# Shaping a minibinder against an NTF2 family protein

The starting design is a 90-residue helical minibinder, lying across the helices and strands of its target, a nuclear transport factor 2 (NTF2) family protein from Actinomycetota.

Target: MPTPLETVRTYYALIDAGDLDGAFDLFDENATVRFGDKDPIVGREAITEHVKNMVLPVAKEIEHRVVSGYEVETGDTTTVICEAVVTYTMLHSGNVHPHNAVTISEVNADGHIVRQRNVGNLGPVISDHKAHAPN

Starting binder: MEELIERYRDPEVRRLLRKAERIFEIYPELEEAVFRALREGGGDLEAARERYEEFRRIYRTEPLPPRERLFYAAFLLLYYAFALAERLRR

Modelled complex:
């Protein structure tokens, strides 16, 4: 069985391969995700839909390059803290925006992500998309 | 993988190879298995084309455990990278 850190790295690798459905199959059906201080998105299906809407019209390509990863025992789960340089190649402009991001992912005994928090500055990505997207 | 990637100049080819490299960093044993699958049947891209089509179908349609999904993802990434590199030479 993969380690919790291997699970999180696999999630990144599947996103980077363009396999969003495969990436979110690693999440528990009732998982939650928070992006920064925004309200949680609840449920694997809702999370997948949200990320598809955030990524597919915005990015030609995403790359996660893991800098560090730590596993911490948190009761019945293991919490993975993972720092990565995340690079967006913009769909409409072709511009490249790297940023440092941290994810905090709780992984249950079955190897599924039950809760994740994403912290990173997507400001340049959002601004670029607004400036260059059609309509 | 690092030495292999350095042999190519095209940015898209290099990005595809680097994505496969990240998979192999997670499960190093997949690297030998994927390259073996690519070389089976003679080792050129035409020989691997039928396998590529079969693996793409499996990857798109079958429920796969995460490690097995990464095997197919890595195979498809490498095949496409090498096919792109071949096209750019001609």
């Amino acid at each position: 069985m993969p380690t919790p850190l291997e699970t999180v790295r696999t999630y990144y690798a599947l996103i980077d391969a363009g396999d969003l459905d495969g990436a979110f199959d690693l999440f528990d059906e009732n998982a939650t995700v928070r992006f920064g201080d925004k309200d949680p998105i609840v449920g694997r299906e809702a999370i997948t839909e949200h990320v598809k809407n955030m990524v597919l019209p915005v990015a030609k390509e995403i790359e996660h390059r893991v800098v560090s990863g730590y596993e911490v025992e948190t009761g019945d789960t293991t919490t993975v803290i993972c720092e990565a340089v995340v690079t967006y190649t913009m769909l409409h402009s072709g511009n490249v925006h790297p940023h440092n991001a941290v994810t905090i992912s709780e992984v249950n005994a079955d190897g599924h992500i039950v809760r994740q928090r994403n912290v990173g500055n997507l400001g340049p990505v959002i601004s670029d998309h607004k400036a260059h997207a059609p309509n | 993988m690092e030495e292999l990637i350095e042999r190519y100049r095209d940015p898209e080819v290099r990005r595809l190879l680097r994505k496969a490299e990240r998979i192999f960093e997670i499960y190093p044993e997949l690297e030998e298995a994927v390259f073996r699958a690519l070389r089976e049947g003679g080792g050129d891209l035409e020989a691997a084309r039928e396998r590529y089509e079969e693996f793409r179908r499996i990857y798109r349609t079958e429920p796969l455990p995460p490690r097995e999904r990464l095997f197919y993802a890595a195979f498809l990434l490498l095949y496409y990278a090498f096919a792109l590199a071949e096209r750019l030479r001609r």

Binder helix 2 runs from the target's acidic strand residues Glu61 and Glu63 to its helical Arg9. Helix 4 reaches target Asp19, while helix 5 covers target Thr10, Leu14 and Leu26. All structures and binding effects here are computed estimates, untested by experiment.

Each mutant is compared with the reference, the best design so far. Every replacement is in the binder.

## Helix 2 and its partners

What do R15N and R18H do? Arg15 forms a salt bridge with target Glu61 but lies near target Lys60, while Arg18 grazes target Glu63.

Prediction: The mutant ranks higher and becomes the reference. Asn15 hydrogen-bonds to Glu61, and His18 still grazes Glu63. Less repulsion from Lys60 may help, though either replacement could be responsible.

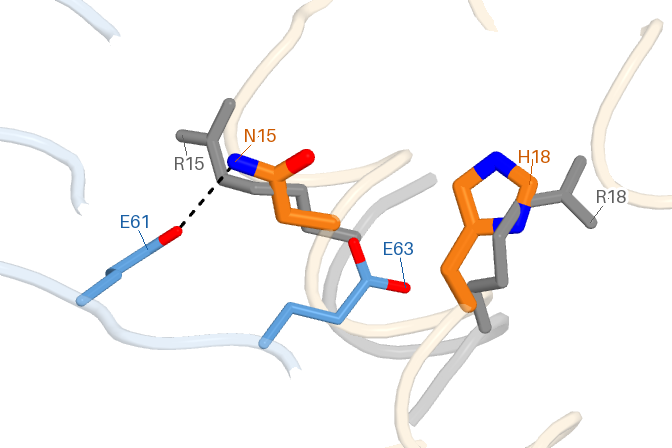
R15N and R18H beside target Glu61 and Glu63, with old side chains gray, new ones orange and target residues blue. Each close-up shows one of several predicted models, with close polar atoms joined by dashes; the text counts only contacts that most of the models share.

How do I26M and L70E fare? Ile26 rests against target Arg9, and Leu70 against target Thr10 and Leu14.

Prediction: The mutant ranks far lower, with no reliable binding pose. Putting a charge against a largely nonpolar patch is a plausible cause, but the more flexible Met26 may contribute.

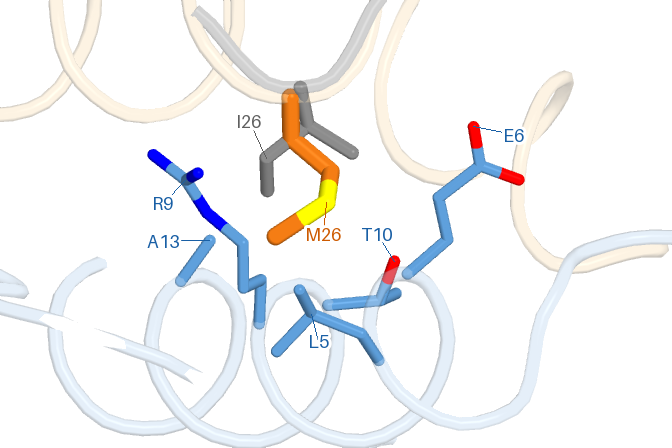
I26M near target Glu6, Arg9 and Thr10, overlaid on the reference pose.

What happens with K19R and E25D? Lys19 lies against target Asp16 and hydrogen-bonds to its backbone. Glu25 pairs with target Arg9.

Prediction: Binding is predicted to be far worse, and the binder's placement is uncertain. Both charges are preserved, so geometry may matter: arginine has a bulkier tip, and aspartate a shorter reach.

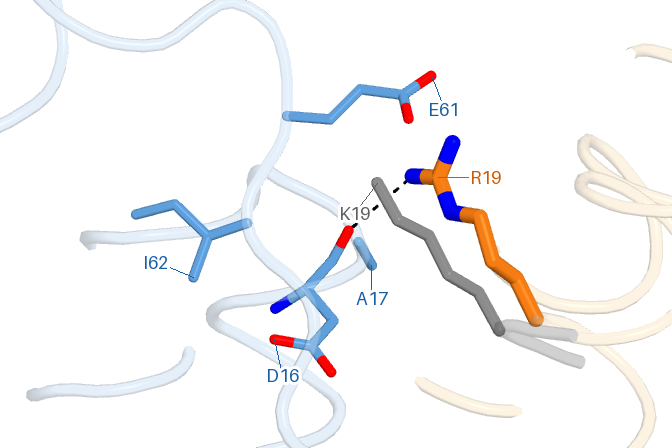
K19R beside target Asp16, Glu61 and Ile62.

What about K19A with L77E? Lys19 holds the target's Asp16 backbone, while Leu77 only brushes target Ala17.

Prediction: This pair ranks far lower, and no dependable complex emerges. Alanine cannot supply lysine's hydrogen bond, and Glu77 may be poorly suited to nonpolar surroundings.

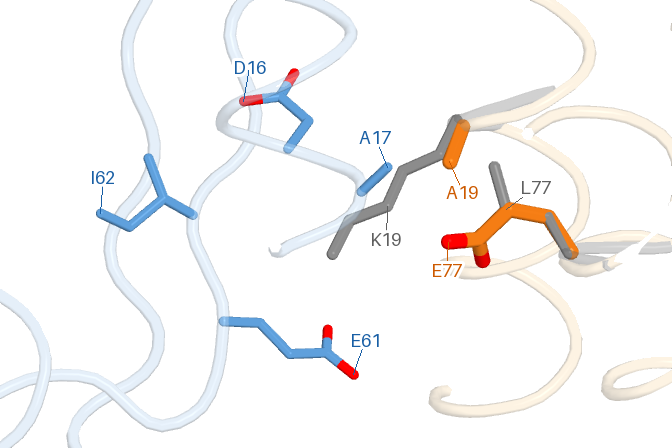
K19A and L77E near target Asp16 and Ala17, overlaid on the reference pose.

How does the interface respond to K19H and R22W? Lys19 contacts target Asp16, and Arg22 leans on target Arg65 despite their like charges.

Prediction: The mutant is predicted to bind far worse, without a settled pose. Histidine probably lacks lysine's reach and charge, and tryptophan may crowd the site.

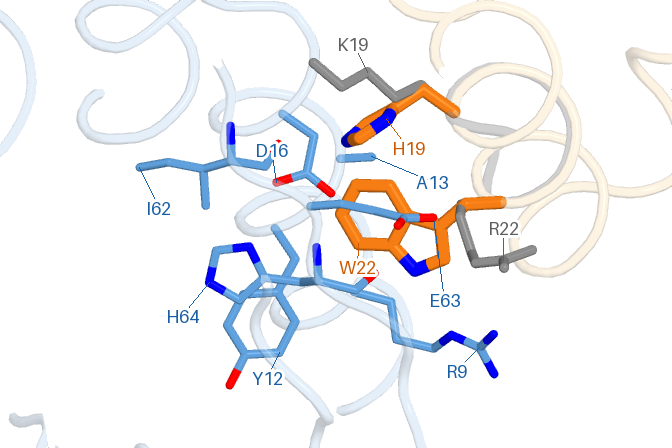
K19H and R22W near target Asp16, Glu63 and His64, overlaid on the reference pose.

## The patch around target Asp19 and Leu26

What follows from Y59W and P66G? Tyr59 touches and hydrogen-bonds to target Asp19, and Pro66 sits on target Leu26.

Prediction: The mutant ranks lower. Trp59 makes no lasting contact, and Gly66 only skims target Thr10 and Leu26. Binder Leu64 gains contact with target Pro2, and binder Arg69 adds packing against target Asp19 and a salt bridge to target Asp25. These gains apparently fail to offset the lost hydrogen bond and proline packing.

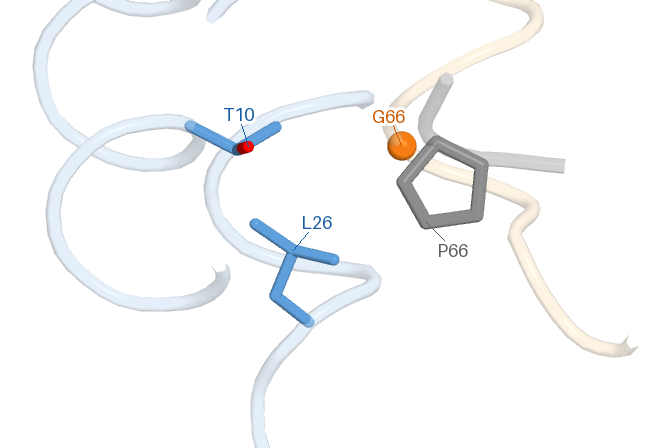
P66G beside target Thr10 and Leu26.

## Along helix 2 and across to helix 5

What is the effect of N15P and I26S? Asn15 hydrogen-bonds to target Glu61, and Ile26 lies against target Arg9.

Prediction: Far worse binding is expected, and the pose is unreliable. Proline can distort a helix, while serine offers little packing surface, so either could be at fault.

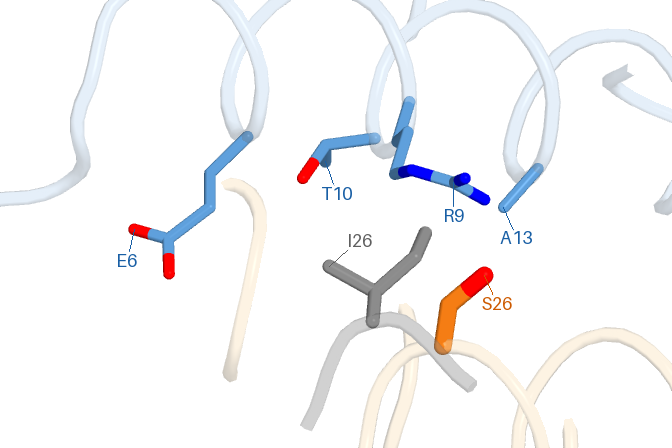
I26S beside target Glu6, Arg9, Thr10 and Ala13.

Where do H18K and K19F leave the design? His18 is in slight contact with target Glu63, and Lys19 bonds to the target's Asp16 backbone.

Prediction: It ranks far lower, with no clear docking arrangement. Phenylalanine's side chain cannot donate that hydrogen bond, and a lysine one position earlier seems not to substitute.

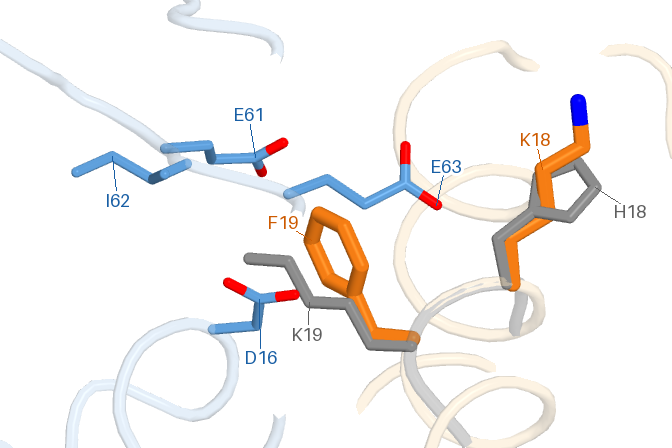
H18K and K19F near target Asp16 and Glu63, overlaid on the reference pose.

What comes of E25K and R69I? Glu25 pairs with target Arg9. Arg69 pairs with target Asp19 and touches target Leu14 and Gly22.

Prediction: The mutant is predicted to bind far worse and cannot be placed with confidence. Neither salt bridge remains possible, and Lys25 would probably repel Arg9.

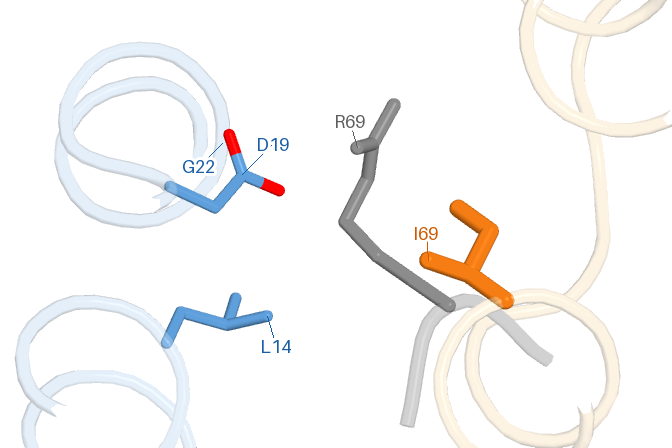
R69I near target Leu14, Asp19 and Gly22, overlaid on the reference pose.

## The strand around target Glu61

How do N15R and L16K compare? Asn15 hydrogen-bonds to target Glu61, while Leu16 has no persistent target contact.

Prediction: The mutant ranks far higher and becomes the reference, carrying His18 along. Both the restored Arg15 and Lys16 form salt bridges with Glu61. Binder Lys19 now pairs with it too and bonds to the target's Ile62 backbone. This positive cluster probably anchors helix 2, although neither replacement is tested alone.

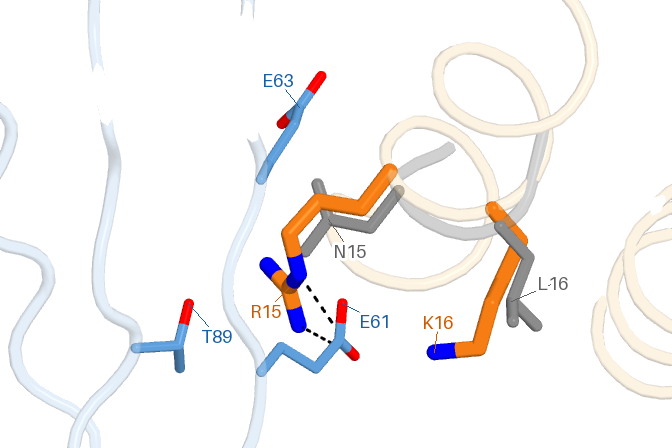
N15R and L16K beside target Glu61, Glu63 and Thr89.

## The target's helical face

What changes with Y27F and Y59S? Tyr27 lightly touches target Pro2 and Thr10, and Tyr59 hydrogen-bonds to target Asp19.

Prediction: This mutant ranks lower. Phe27 still grazes Thr10 and binder Leu70 gains contact with target Ala13, but Ser59 makes no stable contact. Serine's hydroxyl probably cannot reach Asp19 as tyrosine's does.

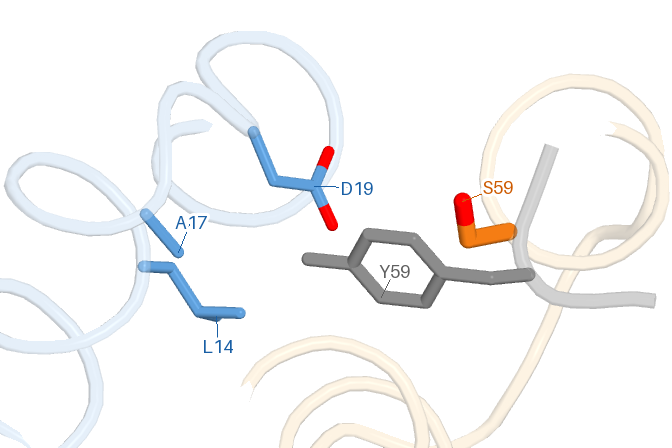
Y59S near target Leu14, Ala17 and Asp19.

What results from E25Q and R69Y? Glu25 and Arg69 form salt bridges with target Arg9 and Asp19, respectively, and Arg69 also touches target Gly22.

Prediction: Predicted binding is far worse, and the binder adopts a different pose. Neither new residue keeps a consistent target contact, suggesting that one or both charge pairs help orient the binder.

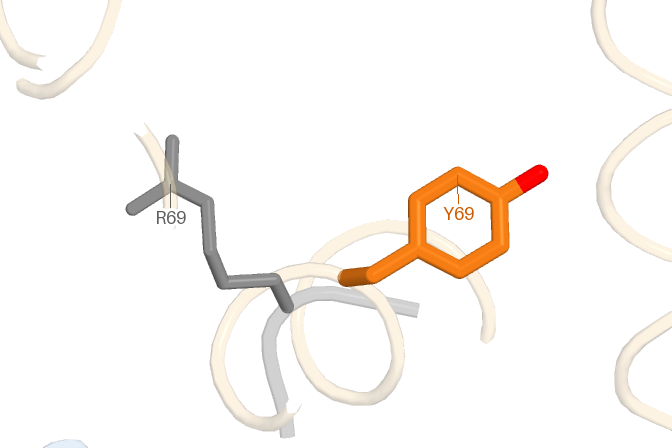
R69Y, with the reference binder overlaid on the new pose and no target residue close enough to draw.

## Helix 2 beside the strands

How do K16M and K19H affect the fit? Both lysines pair with target Glu61, and Lys19 also bonds to the backbones of target Asp16 and Ile62.

Prediction: The mutant ranks far lower, and its pose is unresolved. Two largely neutral side chains likely cannot sustain the cluster around Glu61.

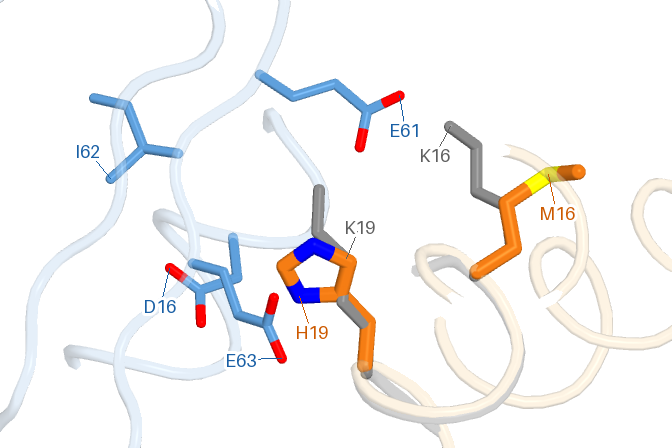
K16M and K19H near target Asp16, Glu61 and Ile62, overlaid on the reference pose.

What do K16L and H18E bring? Lys16 pairs with target Glu61, and His18 brushes target Glu63.

Prediction: They are predicted to make binding far worse. Leu16 loses the salt bridge, Glu18 sits near the like-charged Glu63, and binder Lys19 loses its bond to target Ile62. Binder Tyr27 and Leu70 gain contacts with target Thr10 and Ala13, respectively, but the poorer charge match probably dominates.

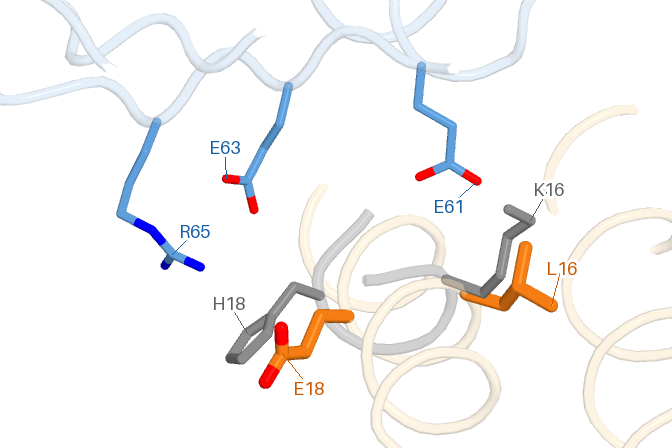
K16L and H18E near target Glu61, Glu63 and Arg65.

How does R22Y with Y59W perform? Arg22 rests on target Arg65, and Tyr59 hydrogen-bonds to target Asp19.

Prediction: It ranks far lower. Tyr22 bonds to the target's Arg9 backbone and packs against target Arg9, Ala13 and Val66. Trp59 touches Asp19 without a hydrogen bond. That loss may matter, but the contacts do not explain so large a drop.

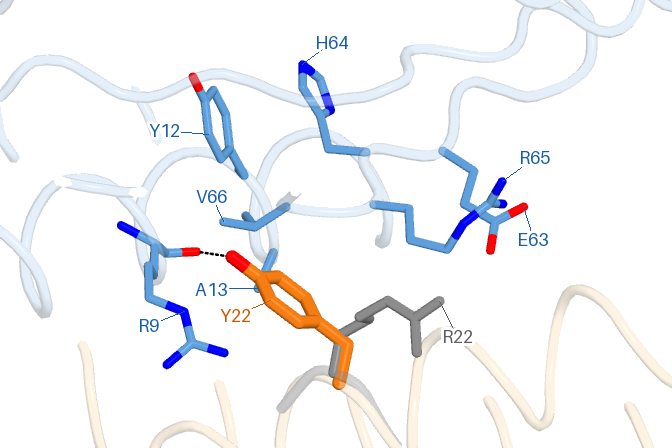
R22Y among target Arg9, Ala13, Arg65 and Val66.

What happens under R22K and I23V? Arg22 lies against target Arg65, while Ile23 just reaches target Ala13.

Prediction: The mutant ranks lower. Lys22 only skims target Glu63 and His64, and Val23 keeps a faint contact with Ala13. The smaller side chains may fill the interface less well.

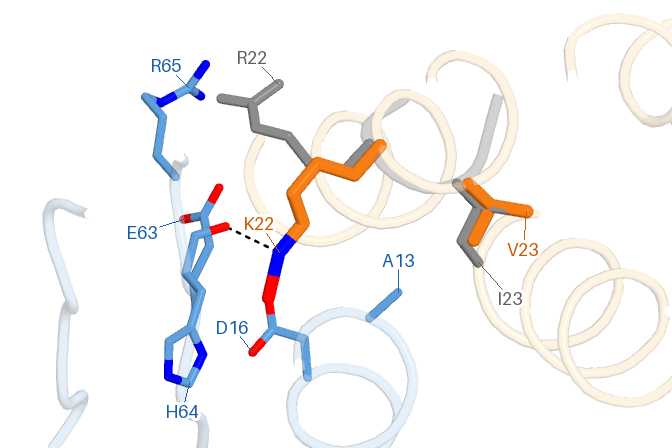
R22K and I23V near target Ala13, Glu63, His64 and Arg65.

## What the target favors

The best design comes from the N15R and L16K mutant. It differs from the start only by L16K and R18H, is predicted to bind far better, and has a confidently modeled interface.

Final binder: MEELIERYRDPEVRRKLHKAERIFEIYPELEEAVFRALREGGGDLEAARERYEEFRRIYRTEPLPPRERLFYAAFLLLYYAFALAERLRR

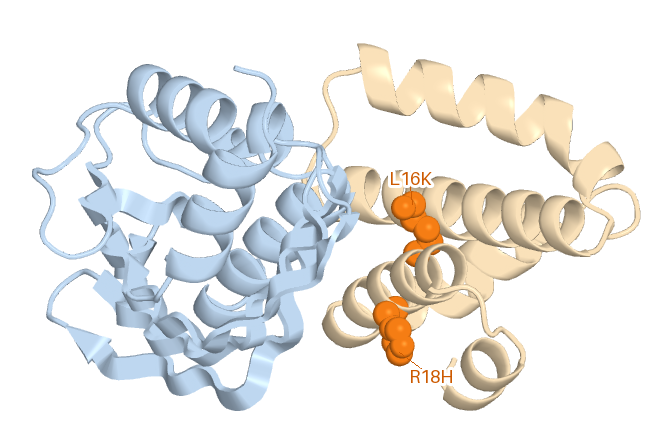
The final complex, with the target pale blue, the binder pale orange and side chains that differ from the start as orange spheres.

The predictions favor positive side chains at binder positions 15, 16 and 19 around target Glu61. Lysine seems especially suited to position 19, where it also reaches two backbone groups; every mutant replacing it ranks far lower. Elsewhere, they favor binder Glu25 opposite target Arg9, with binder Arg69 and Tyr59 at target Asp19. Binder Ile26, Pro66 and Leu70 supply nonpolar packing on the target's helices, and His18 and Arg22 are worth retaining.

They disfavor removing these charge pairs, placing acids near target Glu63 or Leu14, introducing proline into helix 2, and putting large aromatics at binder positions 19 or 22. Because every mutant carries two replacements, these preferences for individual positions remain inferences.